Scientist: The target is a cellulase from Basidiomycota, and the binder is a 63-residue minibinder.
Target sequence: MRCSTAFFALCSVAVTLAAPSAHTDSSLQARAPWADTIWITSADDFCMIMPKSKMTIGDSEFEGGTRSYCTKPADSAQGHIPAGLWKSKYVSKKRGKSGGRQVQITGCINPSASSRLIPSDGGGQYDSNGGDGGKGNPRGSVCLGYNSYVELVEPDVGRACIRCCENPSDCPLSRDTSGCPSVIPGRYDGCN
Starting binder, used as the template: MEEEEIVRIFRFIAKLKKEGLLNKEESESLAFGIQNNKNKEKAIKALKEKGLEEEFIEFLESR

Co-folded model of the target and the binder:
């Protein structure tokens, strides 16, 4: 392309092969499926999306900026939730307002327990249905067993929350939310 | 519980990949199928067709 771009027809073919999504093994499946998958089965067996390196939640919202971190990772594409990150955690499986299934984990975090968080960060949201084209943020991210999820991480007030929902209406996607207690009502005893 | 079973299947696919019983393409195709609630039955059928159904049942029962 660079040094040999004198042949415009070859460049057009090469650009077509490199640019179109016809290269299926790299365009839609470049990341292992485990890297963008979370679940909540109990307070001792769950995953969350986190930045891969030290940045705000908002700044991590680019392709490759995050991955799944679990209490019990299934694959090497997932990391471990940092020890001591969650100061308290509470799981609820009470059905959503729609009558659909949902599961949530809410509680308090110590952002200093993670080298990937910035303690003064006001936080942000990850989800399965937001982002460009409604394809999720991170793109392609899902909660196993459910049709949608929403996750907020709020380092500056020391809290986080995740809800996975059968009915997407039970998992709000607003980035202008008032934070975890408003978006995902639950227990947040003693945050900060 | 349904989500616990789905998570065990997702772990099982990763285990088969690590043990060399599934290659990268096979394991990712099956794992993507489990991610999608509408397609998980197809992923289970594909495990059966590879002769892995009994290992899968034993894995689920071993807890």
């Amino acid at each position: 392309m660079r040094c040999s771009t004198a042949f415009f027809a070859l460049c057009s073919v090469a650009v077509t092969l490199a640019a179109p999504s016809a290269h299926t093994d790299s365009s839609l499946q470049a990341r292992a499926p485990w890297a963008d998958t979370i679940w909540i089965t109990s307070a001792d067996d769950f995953c969350m999306i986190m930045p891969k390196s030290k940045m705000t939640i908002g700044d991590s919202e680019f392709e490759g900026g995050t991955r799944s971190y679990c209490t019990k990772p299934a694959d090497s594409a997932q990391g471990h939730i940092p020890a001591g990150l969650w100061k308290s955690k509470y799981v609820s499986k009470k059905r959503g307002k729609s009558g659909g299934r949902q599961v949530q984990i809410t509680g308090c975090i110590n952002p200093s327990a993670s080298s990937r968080l910035i303690p003064s960060d006001g936080g942000g949201q990850y989800d399965s249905n937001g982002g460009d084209g409604g394809k999720g943020n991170p793109r392609g991210s899902v909660c196993l067993g459910y049709n949608s999820y929403v996750e907020l991480v709020e380092p500056d007030v020391g809290r986080a929350c995740i809800r996975c929902c059968e009915n997407p209406s039970d998992c709000p996607l607003s980035r202008d939310t008032s934070g975890c207690p408003s978006v995902i009502p639950g227990r947040y005893d003693g945050c900060n | 519980m349904e989500e616990e079973e789905i998570v065990r299947i997702f772990r099982f696919i990763a285990k088969l990949k690590k043990e060399g019983l599934l290659n990268k393409e096979e394991s990712e195709s099956l794992a993507f199928g489990i991610q999608n609630n509408k397609n998980k039955e197809k992923a289970i059928k594909a495990l059966k067709e590879k002769g892995l159904e009994e290992e899968f049942i034993e894995f689920l029962e071993s807890r």
No one has measured any binding here; both the structures and the effects we discuss come from a structure prediction model.

First mutant: E3V + V7I + F32V. In the template, Glu3 on helix 1 forms a salt bridge with target Lys93 and both hydrogen-bonds to and leans on Tyr146. Val7, on the same helix, rests against Trp39, and Phe32 on helix 2 covers Pro33. Would predicted binding get stronger?

Colleague: No, it is predicted to stay about the same, so the template stands. Val3 keeps only nonpolar contact, with Gly145 and Tyr146. Ile7 reaches Leu144 as well as Trp39, Val32 still covers Pro33, and Ile6 loses Leu144 as the pose shifts. The extra greasy contact may offset the lost charge pair, but the three mutations can't be separated.

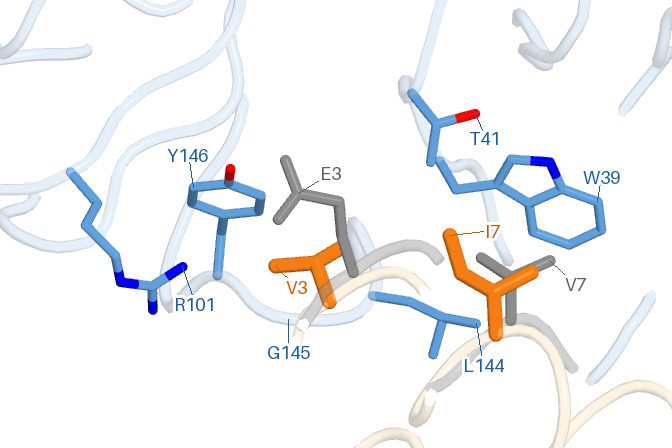
Close-up of E3V and V7I, the old binder laid onto the new pose, with the old side chains gray, the new ones orange and target residues Trp39, Thr41, Arg101, Leu144, Gly145 and Tyr146 blue. Throughout, dashed lines are the polar contacts of just the one model drawn; a bond that most other predictions lack is treated as absent in the text.

Scientist: Next, F10V + N37H. Phe10 sits mid-helix 1 against target Trp34, Thr37, Trp39 and Leu144, and its backbone hydrogen-bonds to Trp34. Asn37, in the loop after helix 2, hydrogen-bonds to the backbone of Gly145 and to Asn147. Is this mutant predicted to bind more tightly or more loosely than the template?

Colleague: More loosely, by prediction; the template is unchanged. Val10 holds on to Trp34 and Leu144 only, and His37 has no lasting contact. Arg11 also loses Ala74, while Ala31 and Phe32 lose Pro33. Valine is smaller than phenylalanine and probably covers the tryptophans less well, though N37H may share the blame.

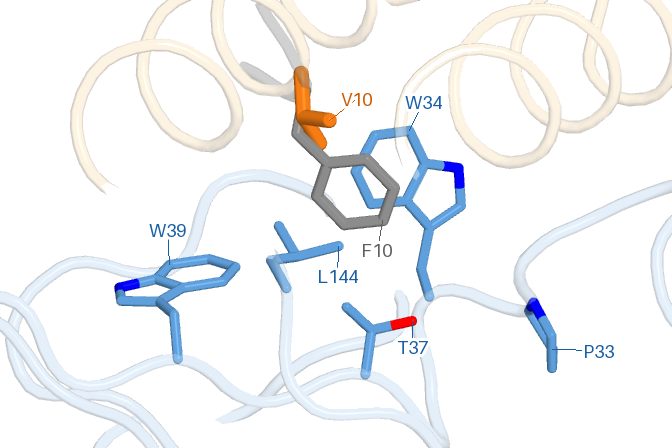
Close-up of F10V with target residues Pro33, Trp34, Thr37, Trp39 and Leu144.

Scientist: True or false: M1E + E4S + F10R is predicted to make a weaker binder. Met1, at the start of the chain, only grazes target Lys93, Glu4 on helix 1 rests on Thr41, and Phe10 has the contacts just described.

Colleague: True, and the predicted loss is large, so the template stays. The model can't place this mutant reliably on the target, which leaves no new contacts to read. A charged arginine is probably a poor substitute for phenylalanine beside Trp34, Trp39 and Leu144, but the other two mutations could contribute.

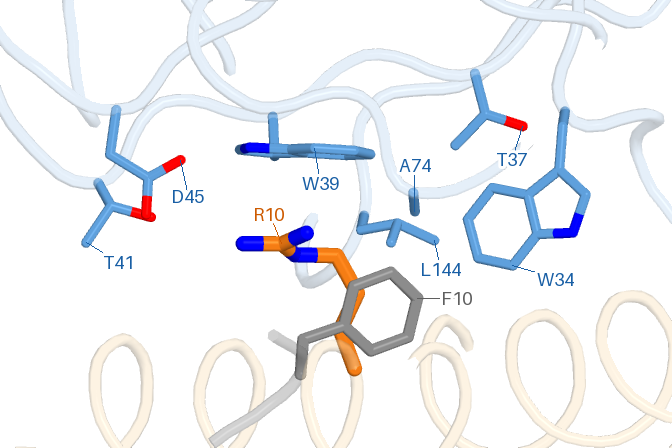
Close-up of F10R with target residues Trp34, Thr37, Trp39, Thr41, Asp45, Ala74 and Leu144.

Scientist: Is the predicted interaction likely to be reinforced by E2S + F10I? Glu2, near the start of the chain, has no steady contact, and Phe10 is as before.

Colleague: No, it is likely undermined, with a large predicted drop. The template holds. Ile10 keeps Trp34 and Leu144 but loses Thr37, Trp39 and the backbone hydrogen bond. The pose shifts: Ser27 and Glu28 on helix 2 gain contacts with Trp34, while Arg11, Ile13 and Ala31 each lose one elsewhere. Ser2 touches nothing, as Glu2 did, so the likelier cause is isoleucine lacking the flat aromatic ring.

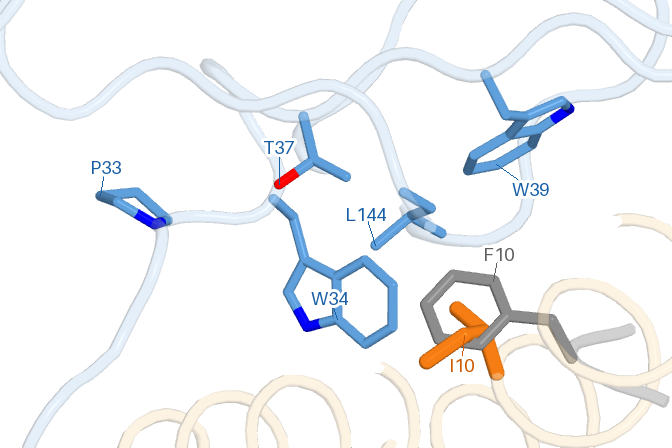
Close-up of F10I with target residues Pro33, Trp34, Thr37, Trp39 and Leu144.

Scientist: Now I6A + F32R + N37Q. Ile6 on helix 1 rests on target Leu144, Phe32 covers Pro33, and Asn37 bonds to Gly145's backbone and Asn147. Might poorer binding be expected of this mutant?

Colleague: No, stronger binding is predicted, and it becomes the new template. Ala6 still meets Leu144. Arg32 keeps Pro33, hydrogen-bonds to the backbone of target Arg31 and pairs with the binder's own Asp36. Gln37 sits against Gly145 and Tyr146 and bonds to Tyr146's backbone. Glu2 also gains a salt bridge with Arg101. The added polar contacts plausibly help, but no single mutation can claim the gain.

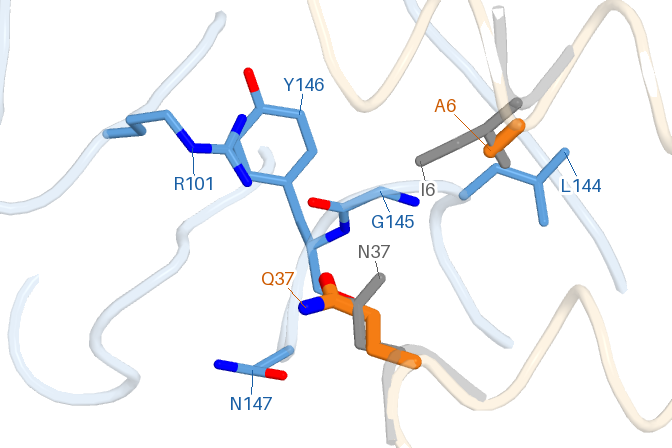
Close-up of N37Q and I6A with target residues Arg101, Leu144, Gly145, Tyr146 and Asn147.

Scientist: On that template, where is S27A + Q35G + K42E + A43I predicted to land? Ser27 on helix 2 just brushes target Trp34. Gln35, on the same helix, hydrogen-bonds to Pro33's backbone and to Thr37, and touches Pro33 and Val142. Lys42 and Ala43 are on helix 3, away from the target.

Colleague: Above it, by prediction, so all four mutations are carried forward. The contacts don't explain why. Gly35 merely skims Val142 and Leu144, Ala27 still brushes Trp34, and Glu42 and Ile43 touch nothing. Glu3 gains Thr41 and Glu28 gains Trp34, but Phe10 loses its backbone hydrogen bond to Trp34, and Ile13 loses its contact there.

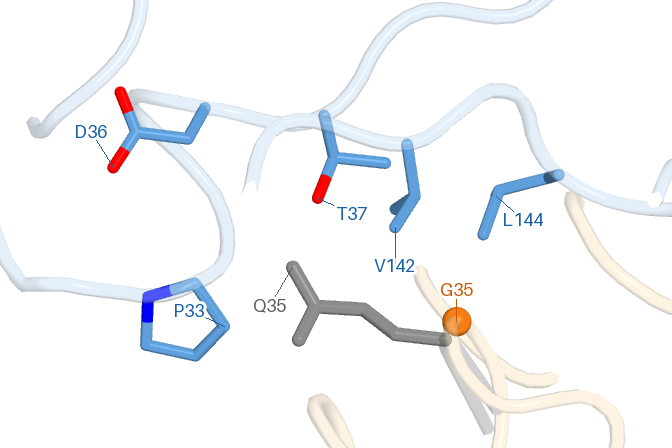
Close-up of Q35G with target residues Pro33, Asp36, Thr37, Val142 and Leu144.

Scientist: If the binder carried V7I + K17S + G20D, would its predicted binding get stronger? Val7 now touches target Trp39 and Leu144. Lys17, near the end of helix 1, lies against Trp34 and forms a salt bridge with Asp75. Gly20, in the following loop, is free of the target.

Colleague: No, it is predicted to weaken greatly, and the template remains. Ile7 has the same contacts as Val7, Asp20 has none, and Ser17 loses everything Lys17 had. Glu2 also drops its salt bridge with Arg101, and Glu3 its contact with Thr41. Losing the positive charge opposite Asp75 is a likely cause, though not an isolated one.

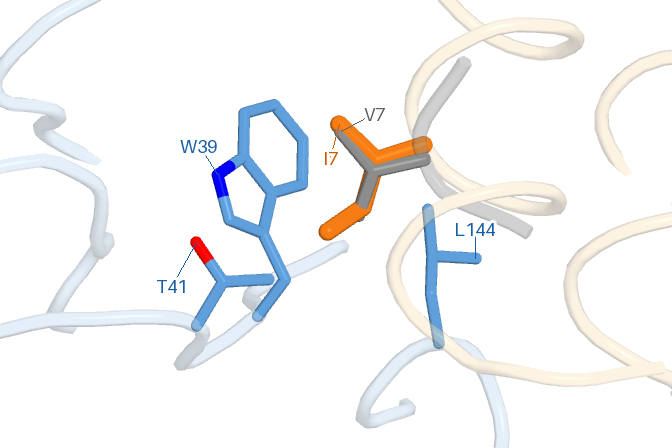
Close-up of V7I with target residues Trp39, Thr41 and Leu144.

Scientist: E28D + I44R next. Glu28 on helix 2 touches target Pro33 and Trp34; Ile44 on helix 3 touches nothing. Is the mutant predicted to be tighter or looser than the template?

Colleague: Tighter, by prediction, and this mutant becomes the template. Asp28 stays on Pro33 and hydrogen-bonds to Trp34. Phe10 gains Ala74 and Ile13 gains Trp34, while Glu2 loses its Arg101 salt bridge and Lys17 its contact with Trp34. Arg44 still touches nothing, so the shorter acid at 28 is the likelier source of the gain, though helix 3 could matter indirectly.

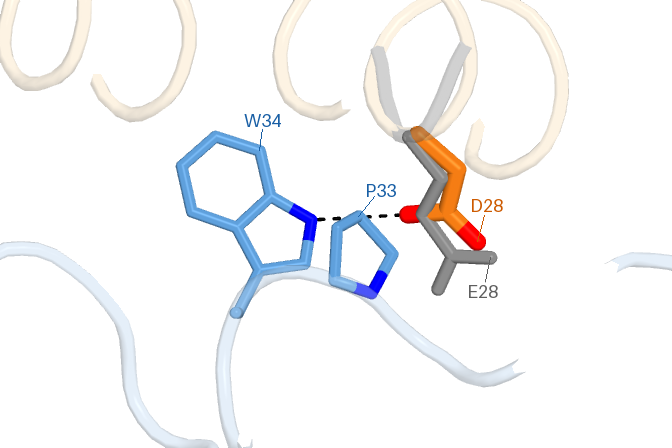
Close-up of E28D, the old binder laid onto the new pose, with target residues Pro33 and Trp34.

Scientist: True or false: E4S + A27E + R32E + G35A is predicted to weaken the binder. Glu4 now pairs with target Lys93 besides resting on Thr41. Ala27 brushes Trp34, Arg32 bonds to Arg31's backbone and covers Pro33, and Gly35 skims Val142 and Leu144.

Colleague: True, with a large predicted loss; the template is kept. Ser4 and Glu32 have only glancing contact with Thr41 and Pro33, and Glu27 is no closer to Trp34 than alanine was. Ala35 does settle on Val142, and Ala14 and Lys17 pick up contacts. The lost polar contacts at 4 and 32 probably outweigh these, but four mutations are mixed here.

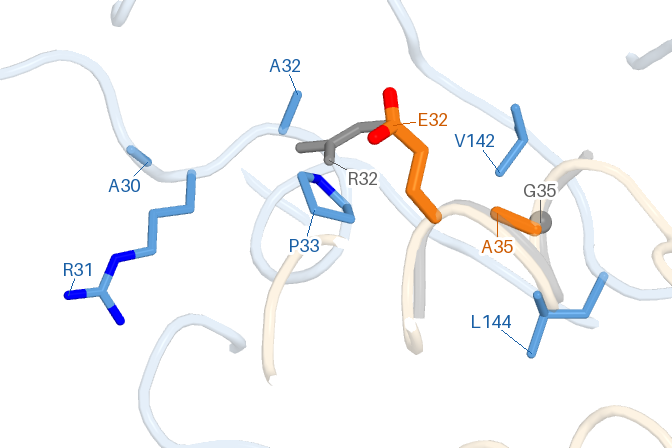
Close-up of R32E and G35A with target residues Ala30, Arg31, Ala32, Pro33, Val142 and Leu144.

Scientist: Is predicted binding likely to be reinforced by E2D + V7I + D28E + K50E? Glu2 now only grazes target Arg101 and Gly145, and Val7 meets Trp39 and Leu144. Asp28 covers Pro33 and bonds to Trp34, and Lys50 on helix 3 is remote.

Colleague: No, likely undermined, and by a large predicted margin; no change of template. Glu28 keeps Pro33 but loses the hydrogen bond to Trp34. Ile7 matches valine's contacts, and Asp2 and Glu50 have none. Lys17 gains Trp34, while Glu3 loses Thr41 and Phe10 loses Ala74. This fits a preference for aspartate at 28, without proving it.

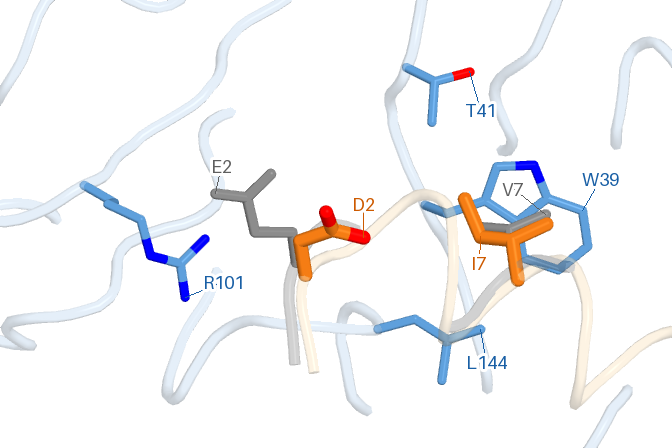
Close-up of V7I and E2D with target residues Trp39, Thr41, Arg101 and Leu144.

Scientist: Might E2D + E3R + E4I + L21K be expected to give poorer binding? Glu3 touches target Thr41 and Tyr146, hydrogen-bonds to Tyr146 and forms salt bridges with Lys93 and Arg101. Glu4 has Thr41 and Lys93, Glu2 its grazing contacts, and Leu21 in the loop none.

Colleague: No, predicted binding is similar, so the template stays. Arg3 ends up near Lys93, an unfavorable like charge, yet it hydrogen-bonds to Ile40's backbone and lies along Lys93, Val103 and Tyr146. Ile4 keeps Thr41, and Ala14 gains Ala74. Asp2 and Lys21 touch nothing. Arg3's new contacts may compensate for the lost salt bridges.

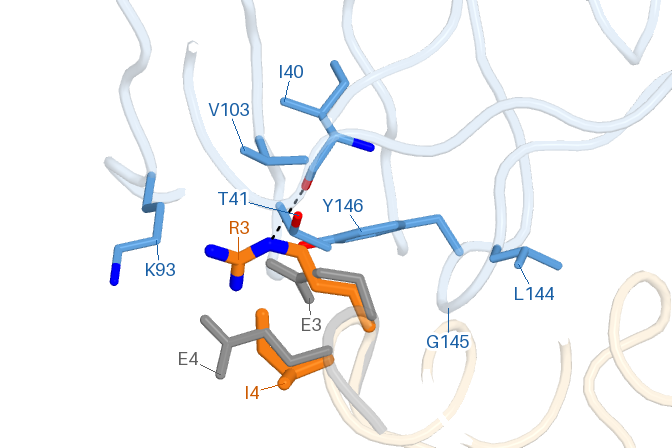
Close-up of E3R and E4I with target residues Ile40, Thr41, Lys93, Val103, Leu144, Gly145 and Tyr146.

Scientist: And with just E2D + E4I, where is the mutant predicted to land? The old contacts are the same: Glu2 grazing target Arg101 and Gly145, Glu4 on Thr41 and paired with Lys93.

Colleague: On par, by prediction, and the template is unchanged. Asp2 grazes the same two residues, and Ile4 keeps Thr41 without the salt bridge. Glu4's charge seems dispensable, perhaps because Glu3 still pairs with Lys93.

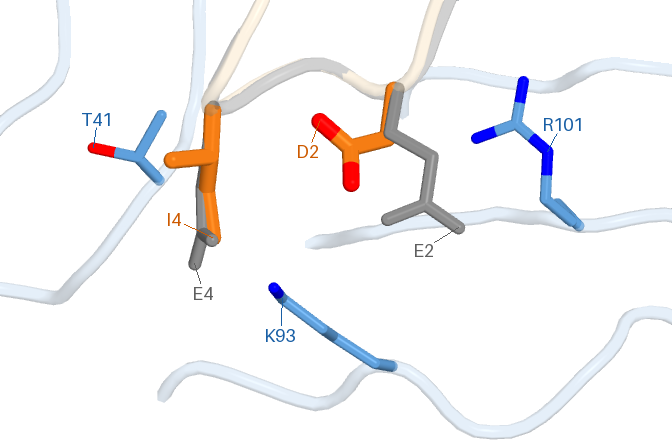
Close-up of E4I and E2D with target residues Thr41, Lys93 and Arg101.

Scientist: Would E3L + E26K strengthen predicted binding? Glu3 has its two salt bridges and its contacts with target Tyr146 and Thr41; Glu26 on helix 2 has no contact.

Colleague: No, it is predicted to weaken, so the template stays. Leu3 touches Thr41, Leu144 and Tyr146 but can't pair with Lys93 or Arg101. Glu4 loses Thr41, Val7 loses Leu144 and Gln37 loses Gly145. Lys26 is as remote as Glu26 was. The missing charge is a reasonable suspect, although valine and arginine at 3 were tolerated in other combinations.

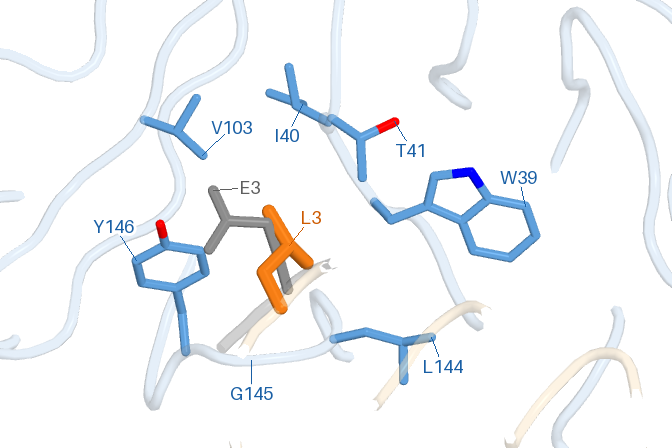
Close-up of E3L with target residues Trp39, Ile40, Thr41, Val103, Leu144, Gly145 and Tyr146.

Scientist: Take E2D + E4K + A27S + Q37K. Gln37 sits on target Gly145 and Tyr146, bonding to Tyr146's backbone and to Asn147. Glu4 has Thr41 and Lys93, while Glu2 and Ala27 have only slight contacts. Is the prediction tighter or looser?

Colleague: Neither; predicted binding is about as good, and the template stays. Lys37 gives up Gly145 and Tyr146 but still hydrogen-bonds to Asn147, which may cushion the change. Lys4 keeps Thr41 despite a like charge near Lys93. Asp2 and Ser27 remain marginal, and Ala14 gains Ala74.

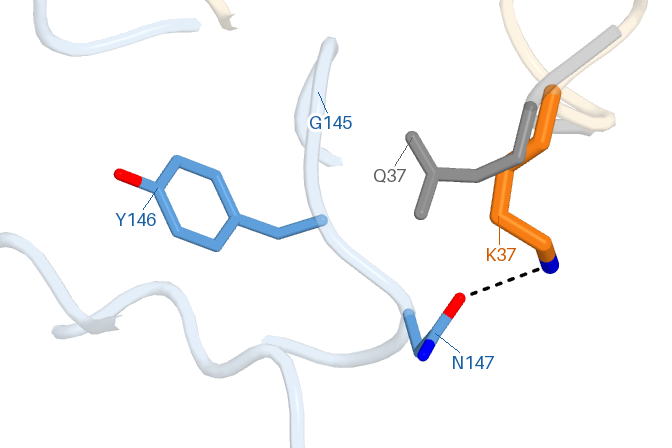
Close-up of Q37K with target residues Gly145, Tyr146 and Asn147.

Scientist: True or false: F10M + A14V + G35R is predicted to make a weaker binder. Phe10 touches target Trp34, Thr37, Trp39, Ala74 and Leu144. Ala14, one turn along helix 1, touches Trp34, and Gly35 skims Val142 and Leu144.

Colleague: True, it is predicted to be weaker; the template holds. Met10 keeps only Trp34 and Leu144. Val14 adds Ala74, and Arg35 makes many contacts, including hydrogen bonds to Thr37 and to the backbones of Pro33 and Gly140. Even so, Val7, Ile13 and Asp28 each lose a contact. Methionine has no aromatic ring to set against the tryptophans, which may be why the new contacts don't compensate.

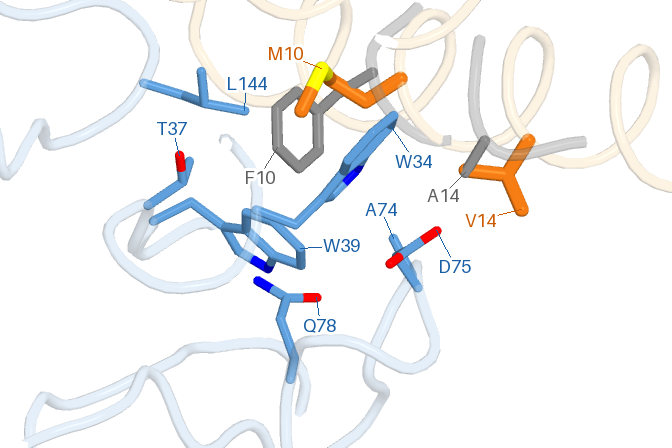
Close-up of F10M and A14V with target residues Trp34, Thr37, Trp39, Ala74, Asp75, Gln78 and Leu144.

Scientist: Is A27E + G35L + Q37S likely to reinforce the predicted interaction? Ala27 brushes target Trp34, Gly35 skims Val142 and Leu144, and Gln37 holds Gly145, Tyr146 and Asn147.

Colleague: No, likely undermined, with a large predicted loss, and the template stays. Leu35 settles on Pro33 and Val142, but Ser37 touches nothing, probably because it is too short. Glu27 still just brushes Trp34. Asp28 loses both Pro33 and Trp34, and Arg32 loses Pro33, while Lys17 gains Trp34.

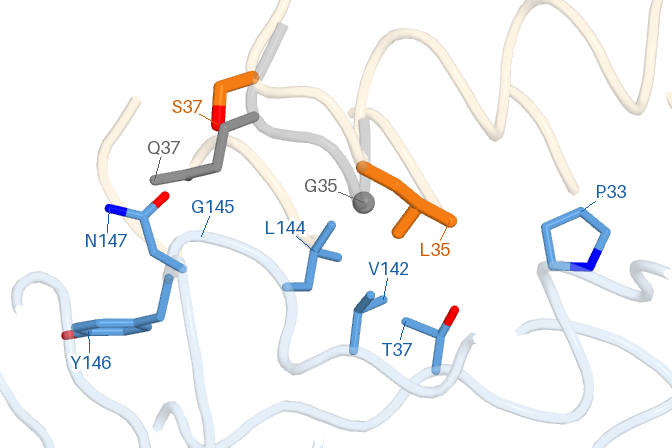
Close-up of G35L and Q37S with target residues Pro33, Thr37, Val142, Leu144, Gly145, Tyr146 and Asn147.

Scientist: E4K + R11K + A27S + G35A. Arg11 on helix 1 pairs with target Asp45, hydrogen-bonds to Lys72's backbone and touches Ala74. Glu4, Ala27 and Gly35 have the contacts already given. Might poorer binding be expected here?

Colleague: Yes, poorer binding is predicted, and the template is kept. Lys11 keeps Asp45 and Ala74 and adds Trp39, but loses the bond to Lys72's backbone. Lys4 stays on Thr41, Ser27 is still marginal, Ala35 gains Val142 and Ala14 gains Ala74. Gln37 loses its bond to Tyr146's backbone. E4K and A27S were tolerated together earlier, so suspicion falls on R11K or G35A.

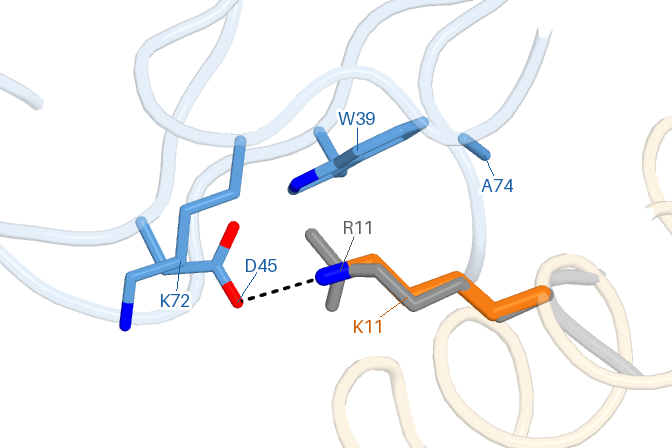
Close-up of R11K with target residues Trp39, Asp45, Lys72 and Ala74.

Scientist: So which design is predicted to be best overall?

Colleague: The E28D + I44R mutant, which also carries I6A + F32R + N37Q and S27A + Q35G + K42E + A43I. It is predicted to be far better than the starting binder.
Final binder: MEEEEAVRIFRFIAKLKKEGLLNKEEADSLARGIGNQKNKEEIRKALKEKGLEEEFIEFLESR

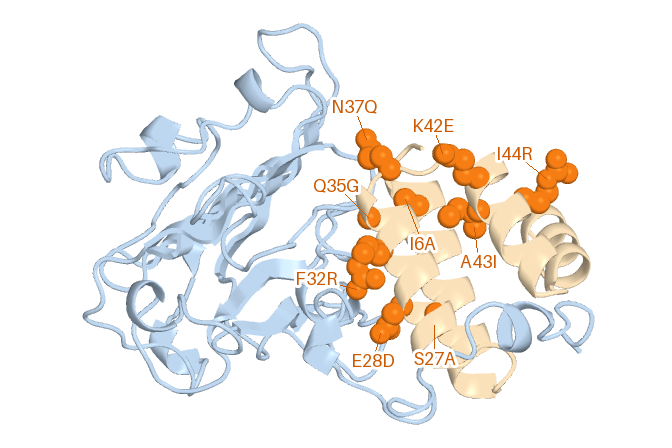
The whole final complex, with the target pale blue, the binder pale orange and the side chains that differ from the start shown as orange spheres.

Scientist: What does this target want from a binder?

Colleague: The predictions favor a large aromatic at 10, against target Trp34, Trp39 and Leu144. Valine, isoleucine, methionine and arginine there all came with predicted losses, though never alone. They also favor positive charges on helix 1: Arg11 for Asp45 and Lys72's backbone, and Lys17 for Asp75.

Scientist: And the start of that helix?

Colleague: Glu3 suits Lys93, Arg101 and Tyr146, though it isn't strictly required. Position 4 is tolerant: isoleucine and lysine both keep Thr41, while serine appears only in mutants with large predicted losses. Val7 is a sound default, since isoleucine has shown no clear benefit.

Scientist: Helix 2 and the loop?

Colleague: Aspartate looks better than glutamate at 28, beside Pro33 and Trp34, and Arg32 fits Pro33 and Arg31's backbone. Glycine is the cautious choice at 35, because alanine, leucine and arginine all sat in mutants predicted to be weaker. At 37, the predictions favor a side chain long enough to hydrogen-bond around Tyr146 and Asn147: glutamine, or possibly lysine, but not serine. Avoid shrinking or charging position 10, removing the charge at 17, or putting glutamate at 27 or 32, with the caveat that these changes were only seen in combination.